# Substitutions in an antibody Fv against cytochrome c oxidase copper chaperone

The target is cytochrome c oxidase copper chaperone from Basidiomycota: MALTPAEASDPKKNPLNPEGLKPCCVCPETKKLRDECFLFNGSNADSSNGSTDACKDVLEAHKACMRSFGFPV

The starting antibody Fv, numbered sequentially along each chain: VH: QVQLQQSGAELVRPGASVTLSCKASGYNFTYLLMHWVKQTPVHGLEWIGTIFPFIDNTAYNQKFKGKAILTAGKSSSTAYMELRSLTSEDSAVYYCTGEYDDINYWGQGTLVTVSA VL: DVVMTQTPLSLPVSLGDQASISCRSSQSLDLPDVPVRLHWYLQKPGQSPNLLIYKVSNRFSGVPDRFSGSGSGTDFTLKISRVEAEDLGVYFCSQLTLLPVTFGGGTKLEIK

Backbone model:
């Protein structure tokens, strides 16, 4: 499945996302973890250096969730 | 730093089922995107499917739907793969592999031999 | 599915030679703002695949600088500048950007 984000949101093109959820909405549990971490830690939420980045693990979890629904992130 | 330890070799009869396990350490298991991969000389490496344990979301390669079932034990930090209705074509080395930081960490592999 | 085609299937070399292995995808792996998760592995008998290069060109920790990766779109290359005995084995490419995850058929690097 060589899908753009728009195509990954289309359930006819992406059988791993049968409800047709958009990136904003497909992984609410991990998105909440990511957003809460960003709120507490400000601009250091992106990968900066090493495993000691305060939000690296929840960002990775959200990417993992998105990938399990076929989103190319 | 992610480490994956797979269960030992299996010798099984045609028609039976087997469950393989993959225990993760060195990272929060529920955050790992866990893949299973089959390796044979004839077909090389083939992706079977994936599980994201935090929400128990699974995705399967269509080729392996109905053959493989992926589950996870969150409290034991262990991913499982059941292979059903075994035939000689299911004889292979099976790997689990987990994604972290765009790096894939691999278990050591489990040999499954299906023999009458 | 994205088909990954490796060439050559067998690559006989003398120690110290440069080696070059090609991996081609059946469709472009380039997407806006998405890293190309094209990885290279070396597998020796009885072992799992050992990561060499991730995301096209990044050497994994501990991998010697004689290994380099390059490419984009559908064409990807692994180069070994001076082959050593420890480099012998089977090399695989893989792409993980798009499900299903797919792998190249392998290239056996062996002594002439």
């Amino acid at each position: 499945m060589a899908l753009t984000p728009a195509e990954a949101s289309d359930p006819k093109k992406n059988p791993l996302n049968p409800e047709g959820l958009k990136p904003c909405c497909v992984c609410p549990e991990t998105k909440k973890l990511r957003d809460e971490c960003f709120l507490f830690n400000g601009s250091n939420a992106d990968s900066s250096n090493g495993s000691t980045d305060a939000c690296k693990d929840v960002l990775e979890a959200h990417k993992a969730c998105m990938r399990s629904f076929g989103f190319p992130v | 730093q992610v480490q994956l330890q797979q269960s030992g070799a299996e010798l099984v009869r045609p028609g039976a089922s087997v469950t393989l396990s993959c225990k993760a350490s060195g990272y929060n298991f529920t955050y790992l995107l866990m893949h299973w991969v089959k390796q044979t000389p004839v077909h090389g490496l083939e992706w079977i499917g994936t599980i994201f344990p935090f929400i128990d979301n699974t995705a399967y390669n269509q080729k392996f739907k109905g053959k493989a079932i992926l589950t996870a034990g969150k409290s034991s930090s262990t991913a499982y793969m059941e292979l059903r209705s075994l035939t000689s074509e299911d004889s292979a080395v099976y790997y689990c592999t987990g994604e972290y930081d765009d790096i894939n960490y691999w278990g050591q592999g489990t040999l499954v031999t299906v023999s009458a | 599915d994205v088909v990954m085609t490796q060439t050559p299937l067998s690559l006989p070399v003398s120690l110290g030679d440069q080696a070059s292995i090609s991996c081609r995808s059946s469709q472009s792996l380039d997407l806006p703002d998405v890293p190309v998760r094209l990885h290279w592995y070396l597998q020796k008998p009885g072992q799992s695949p050992n990561l060499l290069i991730y995301k096209v060109s990044n050497r994994f920790s501990g991998v010697p600088d004689r290994f380099s990766g390059s490419g984009s779109g559908t064409d990807f290359t692994l180069k070994i500048s001076r082959v050593e005995a420890e480099d012998l084995g089977v090399y695989f490419c893989s792409q993980l950007t798009l499900l299903p995850v797919t792998f190249g058929g392998g290239t056996k690097l062996e002594i002439k």

None of these binders has been made or tested; all structures and binding effects are predictions.

## Heavy-chain N57V

Heavy-chain N57V is predicted to make the antibody bind far worse than the starting design. Asn57, in CDR-H2, hydrogen-bonds to both the backbone and side chain of target Ser68 and rests against target Phe69. The mutant has no reliable placement on the target. Valine's side chain cannot form hydrogen bonds, so losing this polar anchor is a likely cause.

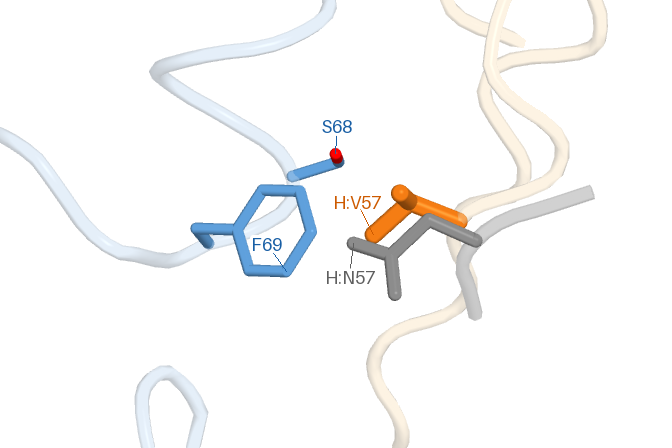
Heavy-chain N57V overlaid on the earlier pose, with the old side chain in gray, the new one in orange, and target Ser68 and Phe69 in blue. These views use one predicted model apiece and draw its polar contacts as dashes; the text counts only contacts that most of the models share.

## Heavy-chain F54V

Relative to the running best, still the starting design, heavy-chain F54V is expected to be detrimental to binding. Phe54 of CDR-H2 lies across target Glu29, Thr30 and Leu33. The mutant's pose is uncertain, but a short, branched valine probably cannot cover as much of that helical surface.

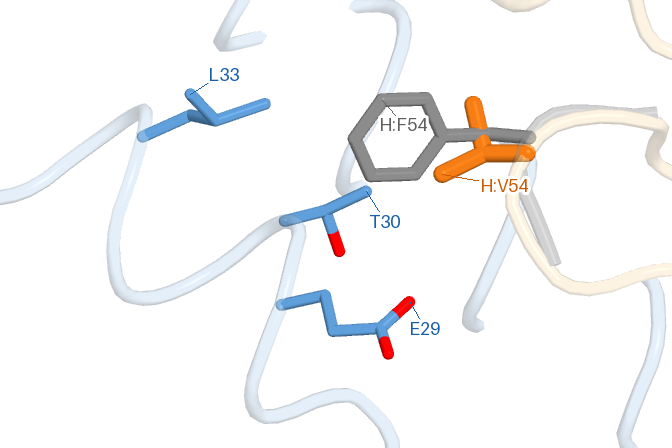
Heavy-chain F54V beside target Glu29, Thr30 and Leu33.

## Heavy-chain F54Y

The prediction for heavy-chain F54Y is a large setback. Tyrosine keeps the ring that meets target Glu29, Thr30 and Leu33 and adds only a hydroxyl, yet no convincing complex emerges. Perhaps the site lacks room for that group, or buries it without a hydrogen-bond partner.

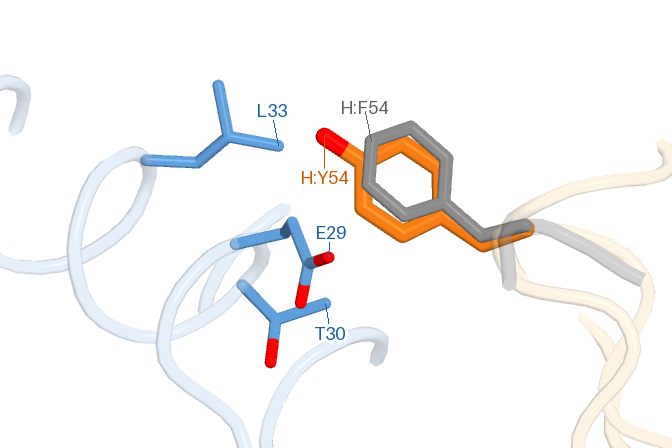
Heavy-chain F54Y overlaid on the earlier pose, near target Glu29, Thr30 and Leu33.

## Heavy-chain L33D

Following heavy-chain L33D, predicted binding is far weaker than for the running best. This CDR-H1 leucine sits against target Ala64, Arg67 and Ser68. An aspartate might seem a good partner for the arginine, but the mutant finds no dependable pose. Burying a charge in place of a nonpolar contact plausibly costs more than any attraction repays.

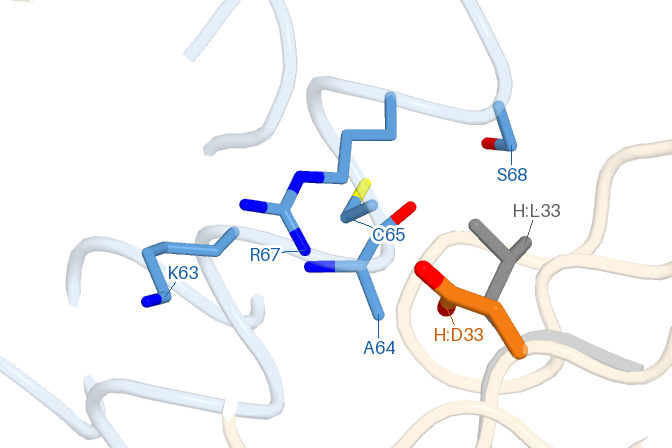
Heavy-chain L33D superimposed on the earlier pose, with target Ala64, Arg67 and Ser68.

## Heavy-chain Y100V

Heavy-chain Y100V makes the modelled antibody bind worse. Tyr100, in CDR-H3, hydrogen-bonds to target Asp57 and leans on target Glu60, whereas valine makes no lasting contact, apparently lacking both the reach and the polar tip. Packing is also lost between heavy-chain Tyr27 and target Asp57, heavy-chain Asp101 and target Lys56, and light-chain Val34 and target Val73.

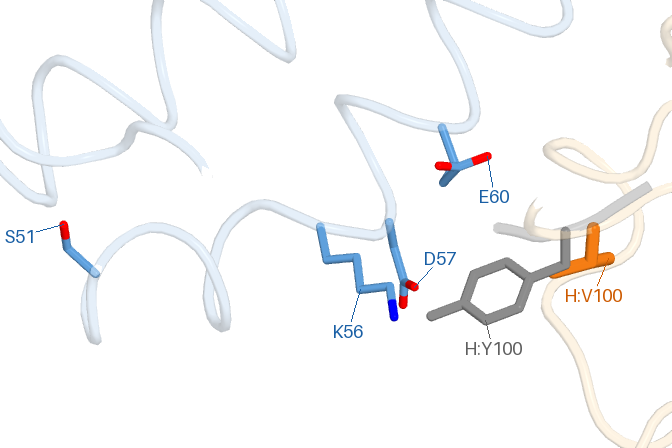
Heavy-chain Y100V with target Lys56, Asp57 and Glu60.

## Heavy-chain F54H and E99Q

Together, heavy-chain F54H and E99Q are predicted to be highly detrimental to binding. Histidine puts a smaller, more polar ring where Phe54 meets target Glu29, Thr30 and Leu33. Glutamine removes the charge behind the salt bridge from heavy-chain Glu99 to target Arg67. The mutant cannot be placed with confidence, and either substitution or both could be responsible.

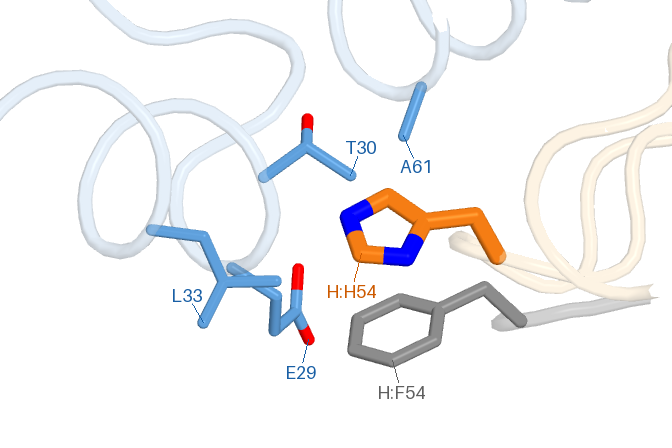
Heavy-chain F54H overlaid on the earlier pose, among target Glu29, Thr30, Leu33 and Ala61.

## Heavy-chain Y31D

For heavy-chain Y31D, the computed result is a major setback. Tyr31 of CDR-H1 spans target Leu33, Asp57, Val58 and Ala61, a largely nonpolar patch with an acidic edge. No clear binding mode remains. Aspartate probably gives up the ring's broad packing while bringing a like charge toward target Asp57.

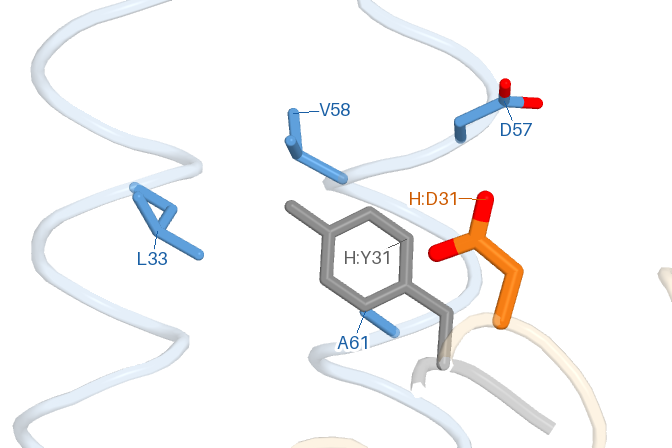
Heavy-chain Y31D set onto the earlier pose, facing target Leu33, Asp57, Val58 and Ala61.

## Heavy-chain I55Y

After heavy-chain I55Y, the target is expected to be bound less well than by the running best. Ile55 touches target Glu29, Cys65 and Phe69, and tyrosine keeps only the latter two. Heavy-chain Phe52 trades target Thr30 for Ser68, while heavy-chain Tyr31 loses target Asp57 and Val58. The bulkier side chain seems to disturb how its neighbours sit.

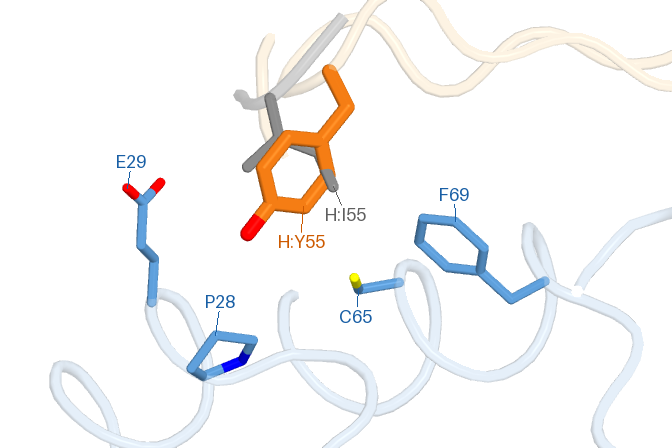
Heavy-chain I55Y next to target Glu29, Cys65 and Phe69.

## Heavy-chain F52M and light-chain L31R

Heavy-chain F52M with light-chain L31R is predicted to make binding far worse. Heavy-chain Phe52 nestles among target Thr30, Ala61, Ala64 and Cys65, and light-chain Leu31 touches target Pro72. The mutant gives no trustworthy pose. Exchanging a rigid ring for a flexible chain could hurt, as could charging a nonpolar contact, but the effects cannot be separated.

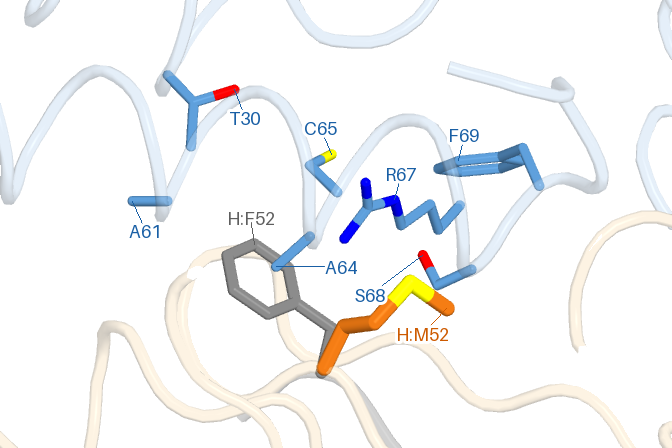
Heavy-chain F52M overlaid on the earlier pose, with target Thr30, Ala61, Ala64 and Cys65.

## Light-chain L29W

Light-chain L29W is expected to benefit binding, and the mutant becomes the running best. Leu29, in CDR-L1, has no persistent contact, and tryptophan only grazes target Leu3. Light-chain Leu98 also picks up target Leu3, so the large ring may help the target's N-terminal segment settle against the light chain.

Meanwhile, heavy-chain Ile55 loses target Cys65, and light-chain Leu31 and Val34 lose target Pro72 and Val73, respectively. The contacts therefore do not fully explain the gain.

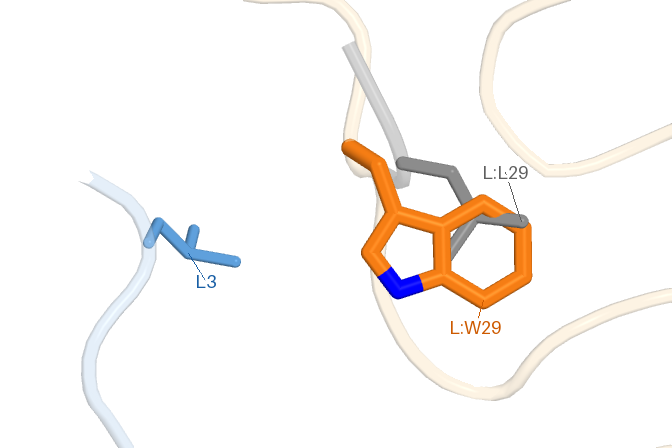
Light-chain L29W near target Leu3.

## Heavy-chain A59W and light-chain R37D

Adding heavy-chain A59W and light-chain R37D to the new running best brings a large predicted setback. Heavy-chain Ala59 touches target Leu16, and light-chain Arg37 lies against the like-charged target Arg67. Reversing that charge looks attractive on paper, but the mutant has no well-defined pose. Tryptophan may be too large, aspartate may fit poorly, or both.

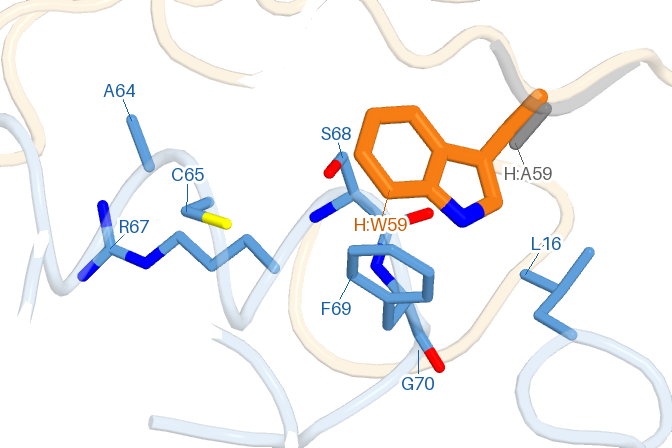
Heavy-chain A59W superimposed on the earlier pose, near target Leu16, Ser68 and Phe69.

## Light-chain R37Y

Following light-chain R37Y, modelled binding is worse than for the running best. Tyrosine keeps the contact with target Arg67 without the repulsion, and it both touches target Val73 and hydrogen-bonds to its backbone. Other gains include a backbone hydrogen bond from light-chain Leu96 to target Arg67.

However, target Arg67 loses its salt bridge to heavy-chain Asp102 and its packing with heavy-chain Leu33, and heavy-chain Tyr31 loses target Val58. These losses may outweigh the appealing local chemistry.

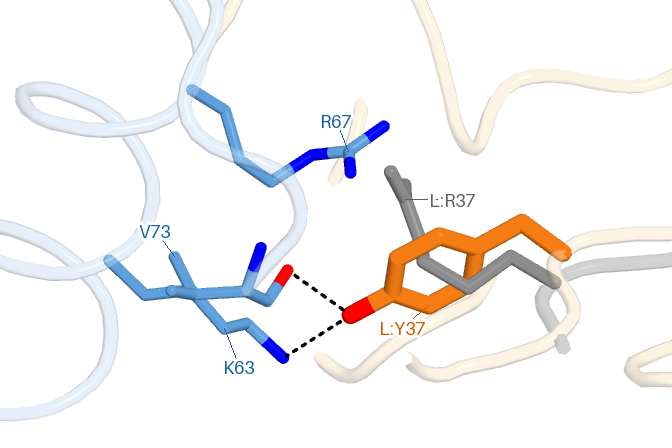
Light-chain R37Y with target Lys63, Arg67 and Val73.

## Heavy-chain L33D in the light-chain Trp29 background

Heavy-chain L33D again makes predicted binding far worse. With the leucine that meets target Ala64, Arg67 and Ser68 gone, the complex is once more uncertain. The same result in two backgrounds suggests that the position itself is unsuited to a small, charged side chain.

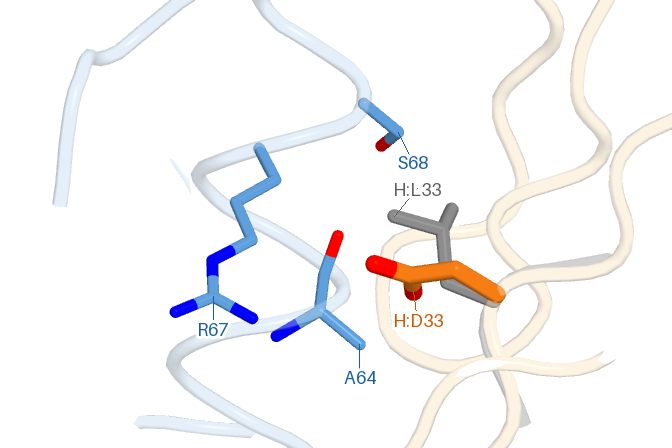
Heavy-chain L33D overlaid on the earlier pose, beside target Ala64, Arg67 and Ser68.

## Heavy-chain E99D

Relative to the running best, heavy-chain E99D is computed to be strongly detrimental. Glu99 forms a salt bridge with target Arg67. Aspartate keeps the charge but is one methylene shorter, and the mutant yields no reliable pose. Reach appears to matter here, so even a conservative substitution can be costly.

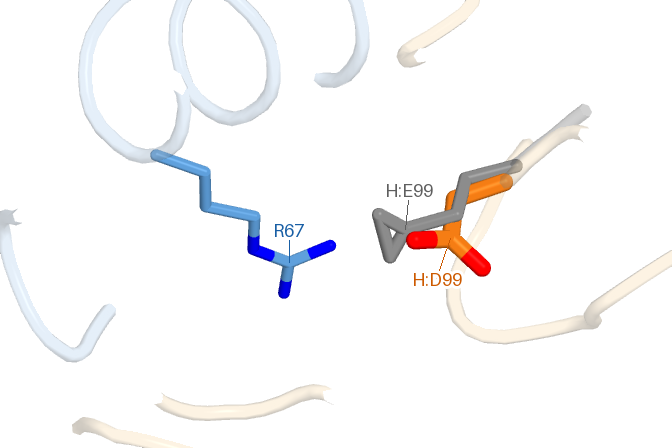
Heavy-chain E99D set onto the earlier pose, with target Arg67.

## Heavy-chain D101S and light-chain T97L

Heavy-chain D101S plus light-chain T97L is a roughly neutral change in the predictions, and the pair is not kept. Heavy-chain Asp101 forms a salt bridge with target Lys56 but sits near the like-charged target Glu60. Serine drops both the bridge and the repulsion, keeps the backbone hydrogen bond to Glu60, and rests against that residue.

Light-chain Leu97 makes fuller contact with target Pro72, which threonine only brushes. Elsewhere the changes are mixed: for example, heavy-chain Tyr27 gains a hydrogen bond to target Asp57, while light-chain Pro35 loses target Val73.

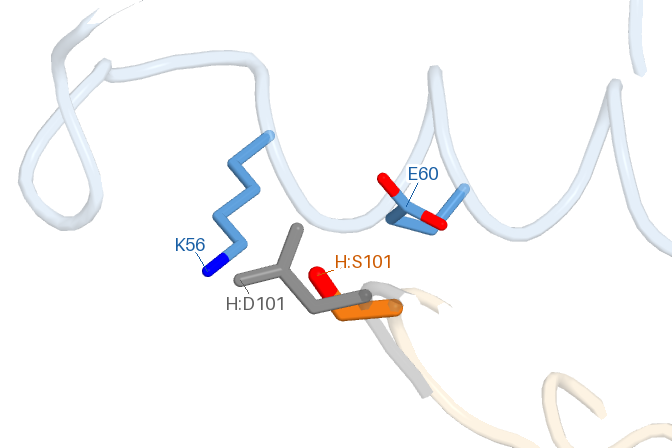
Heavy-chain D101S in the double mutant, with target Lys56 and Glu60.

## Heavy-chain D101S alone

With heavy-chain D101S alone, the target is predicted to be bound better than by the running best, so this substitution is carried forward with light-chain L29W. Serine again gives up target Lys56 and settles against target Glu60, and heavy-chain Tyr27 again hydrogen-bonds to target Asp57. Heavy-chain Tyr31 and Leu33 lose target Val58 and Ser68, respectively.

Removing a negative charge beside an acidic patch seems worth more than the salt bridge. The comparison also suggests that light-chain T97L cancels this benefit despite its added packing.

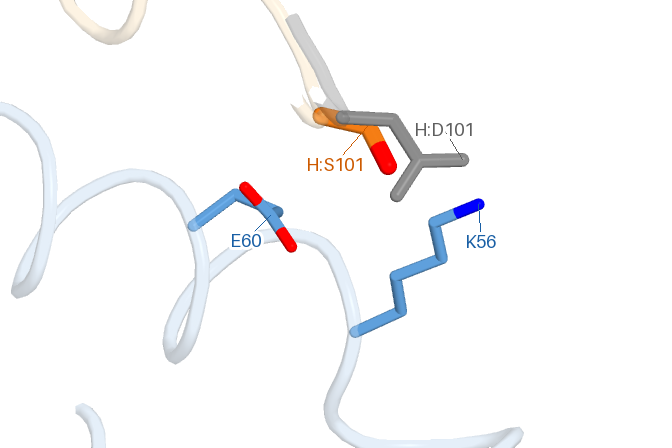
Heavy-chain D101S alone, beside target Lys56 and Glu60.

## Heavy-chain Y100R and light-chain R37Y

Heavy-chain Y100R and light-chain R37Y together make the modelled antibody bind better, and both enter the running best. Heavy-chain Arg100 replaces the hydrogen bond to target Asp57 with a salt bridge and still leans on target Glu60. Light-chain Tyr37 again removes the repulsion with target Arg67 and bonds to the backbone of target Val73.

Heavy-chain Ser101 exchanges packing on target Glu60 for another hydrogen bond, and heavy-chain Tyr31 and Leu33 recover target Val58 and Ser68. Heavy-chain Asp102 loses its bridge to target Arg67. Since R37Y alone does worse in an earlier background, it is tempting to credit the arginine, but no mutant isolates it, and the substitutions may depend on each other or on Ser101.

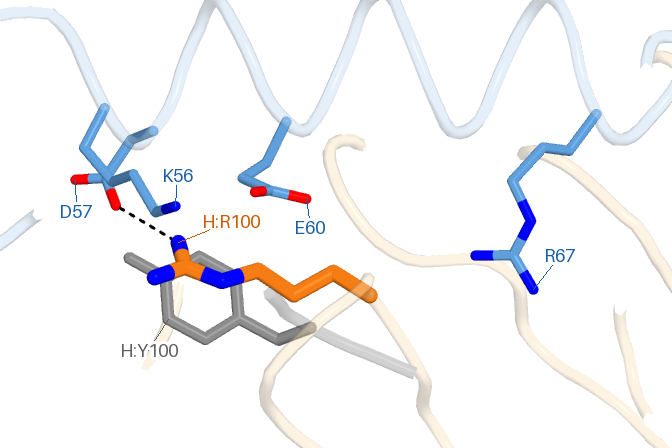
Heavy-chain Y100R with target Lys56, Asp57, Glu60 and Arg67.

## Heavy-chain R100W and light-chain L96I

Heavy-chain R100W with light-chain L96I is expected to be very detrimental, leaving the running best unchanged. Tryptophan touches target Lys56 but loses arginine's salt bridge to target Asp57 and its contact with target Glu60. Heavy-chain Ser101 also loses its added hydrogen bond.

Light-chain Ile96 makes a backbone hydrogen bond to target Arg67, which leucine hardly reaches. Withdrawal from the acidic patch is a plausible cause of the decline, though the light-chain substitution may share the blame.

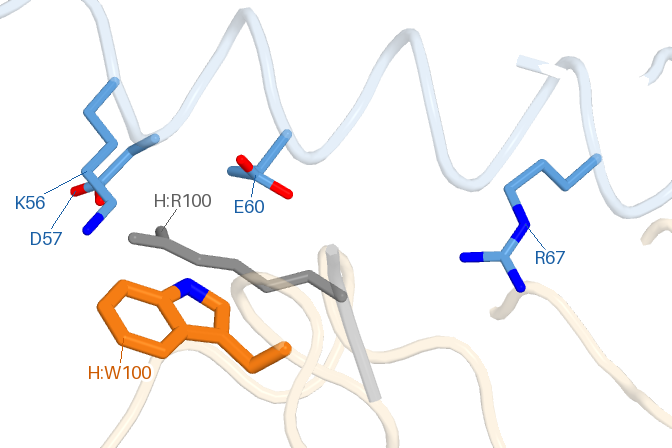
Heavy-chain R100W near target Lys56, Asp57, Glu60 and Arg67.

## What this target wants from a binder

The best design overall carries heavy-chain Y100R and D101S and light-chain L29W and R37Y. It is predicted to bind far better than the start, with a confidently modelled interface.

Its sequence: VH: QVQLQQSGAELVRPGASVTLSCKASGYNFTYLLMHWVKQTPVHGLEWIGTIFPFIDNTAYNQKFKGKAILTAGKSSSTAYMELRSLTSEDSAVYYCTGERSDINYWGQGTLVTVSA VL: DVVMTQTPLSLPVSLGDQASISCRSSQSWDLPDVPVYLHWYLQKPGQSPNLLIYKVSNRFSGVPDRFSGSGSGTDFTLKISRVEAEDLGVYFCSQLTLLPVTFGGGTKLEIK

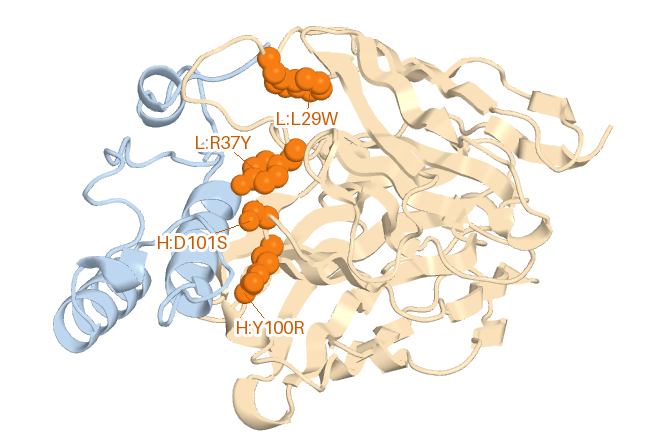
The final complex, with the target in pale blue, the binder in pale orange, and side chains that differ from the start as orange spheres.

The predictions favor a closely fitted, mostly nonpolar heavy-chain core against the target's helices: aromatic Tyr31, Phe52 and Phe54, with aliphatic Leu33 and Ile55. Beside it, they favor heavy-chain Asn57 for hydrogen bonding to target Ser68, and the full length of heavy-chain Glu99 for reaching target Arg67.

At the acidic patch of target Asp57 and Glu60, they favor a long hydrogen-bond donor at heavy-chain position 100 and a small, neutral serine at 101. The best combination pairs heavy-chain Arg100 with light-chain Tyr37, which meets target Arg67 and Val73. Near the target's N-terminus, light-chain Leu98 supplies packing, and tryptophan is preferred at light-chain position 29 despite little direct contact.

The predictions argue against putting aspartate at heavy-chain positions 31 or 33, shrinking Phe54 or adding a hydroxyl to it, enlarging Ile55 to tyrosine, shortening Glu99, or placing valine at heavy-chain positions 57 or 100. They favor keeping the core intact and adjusting charge and packing around its edge.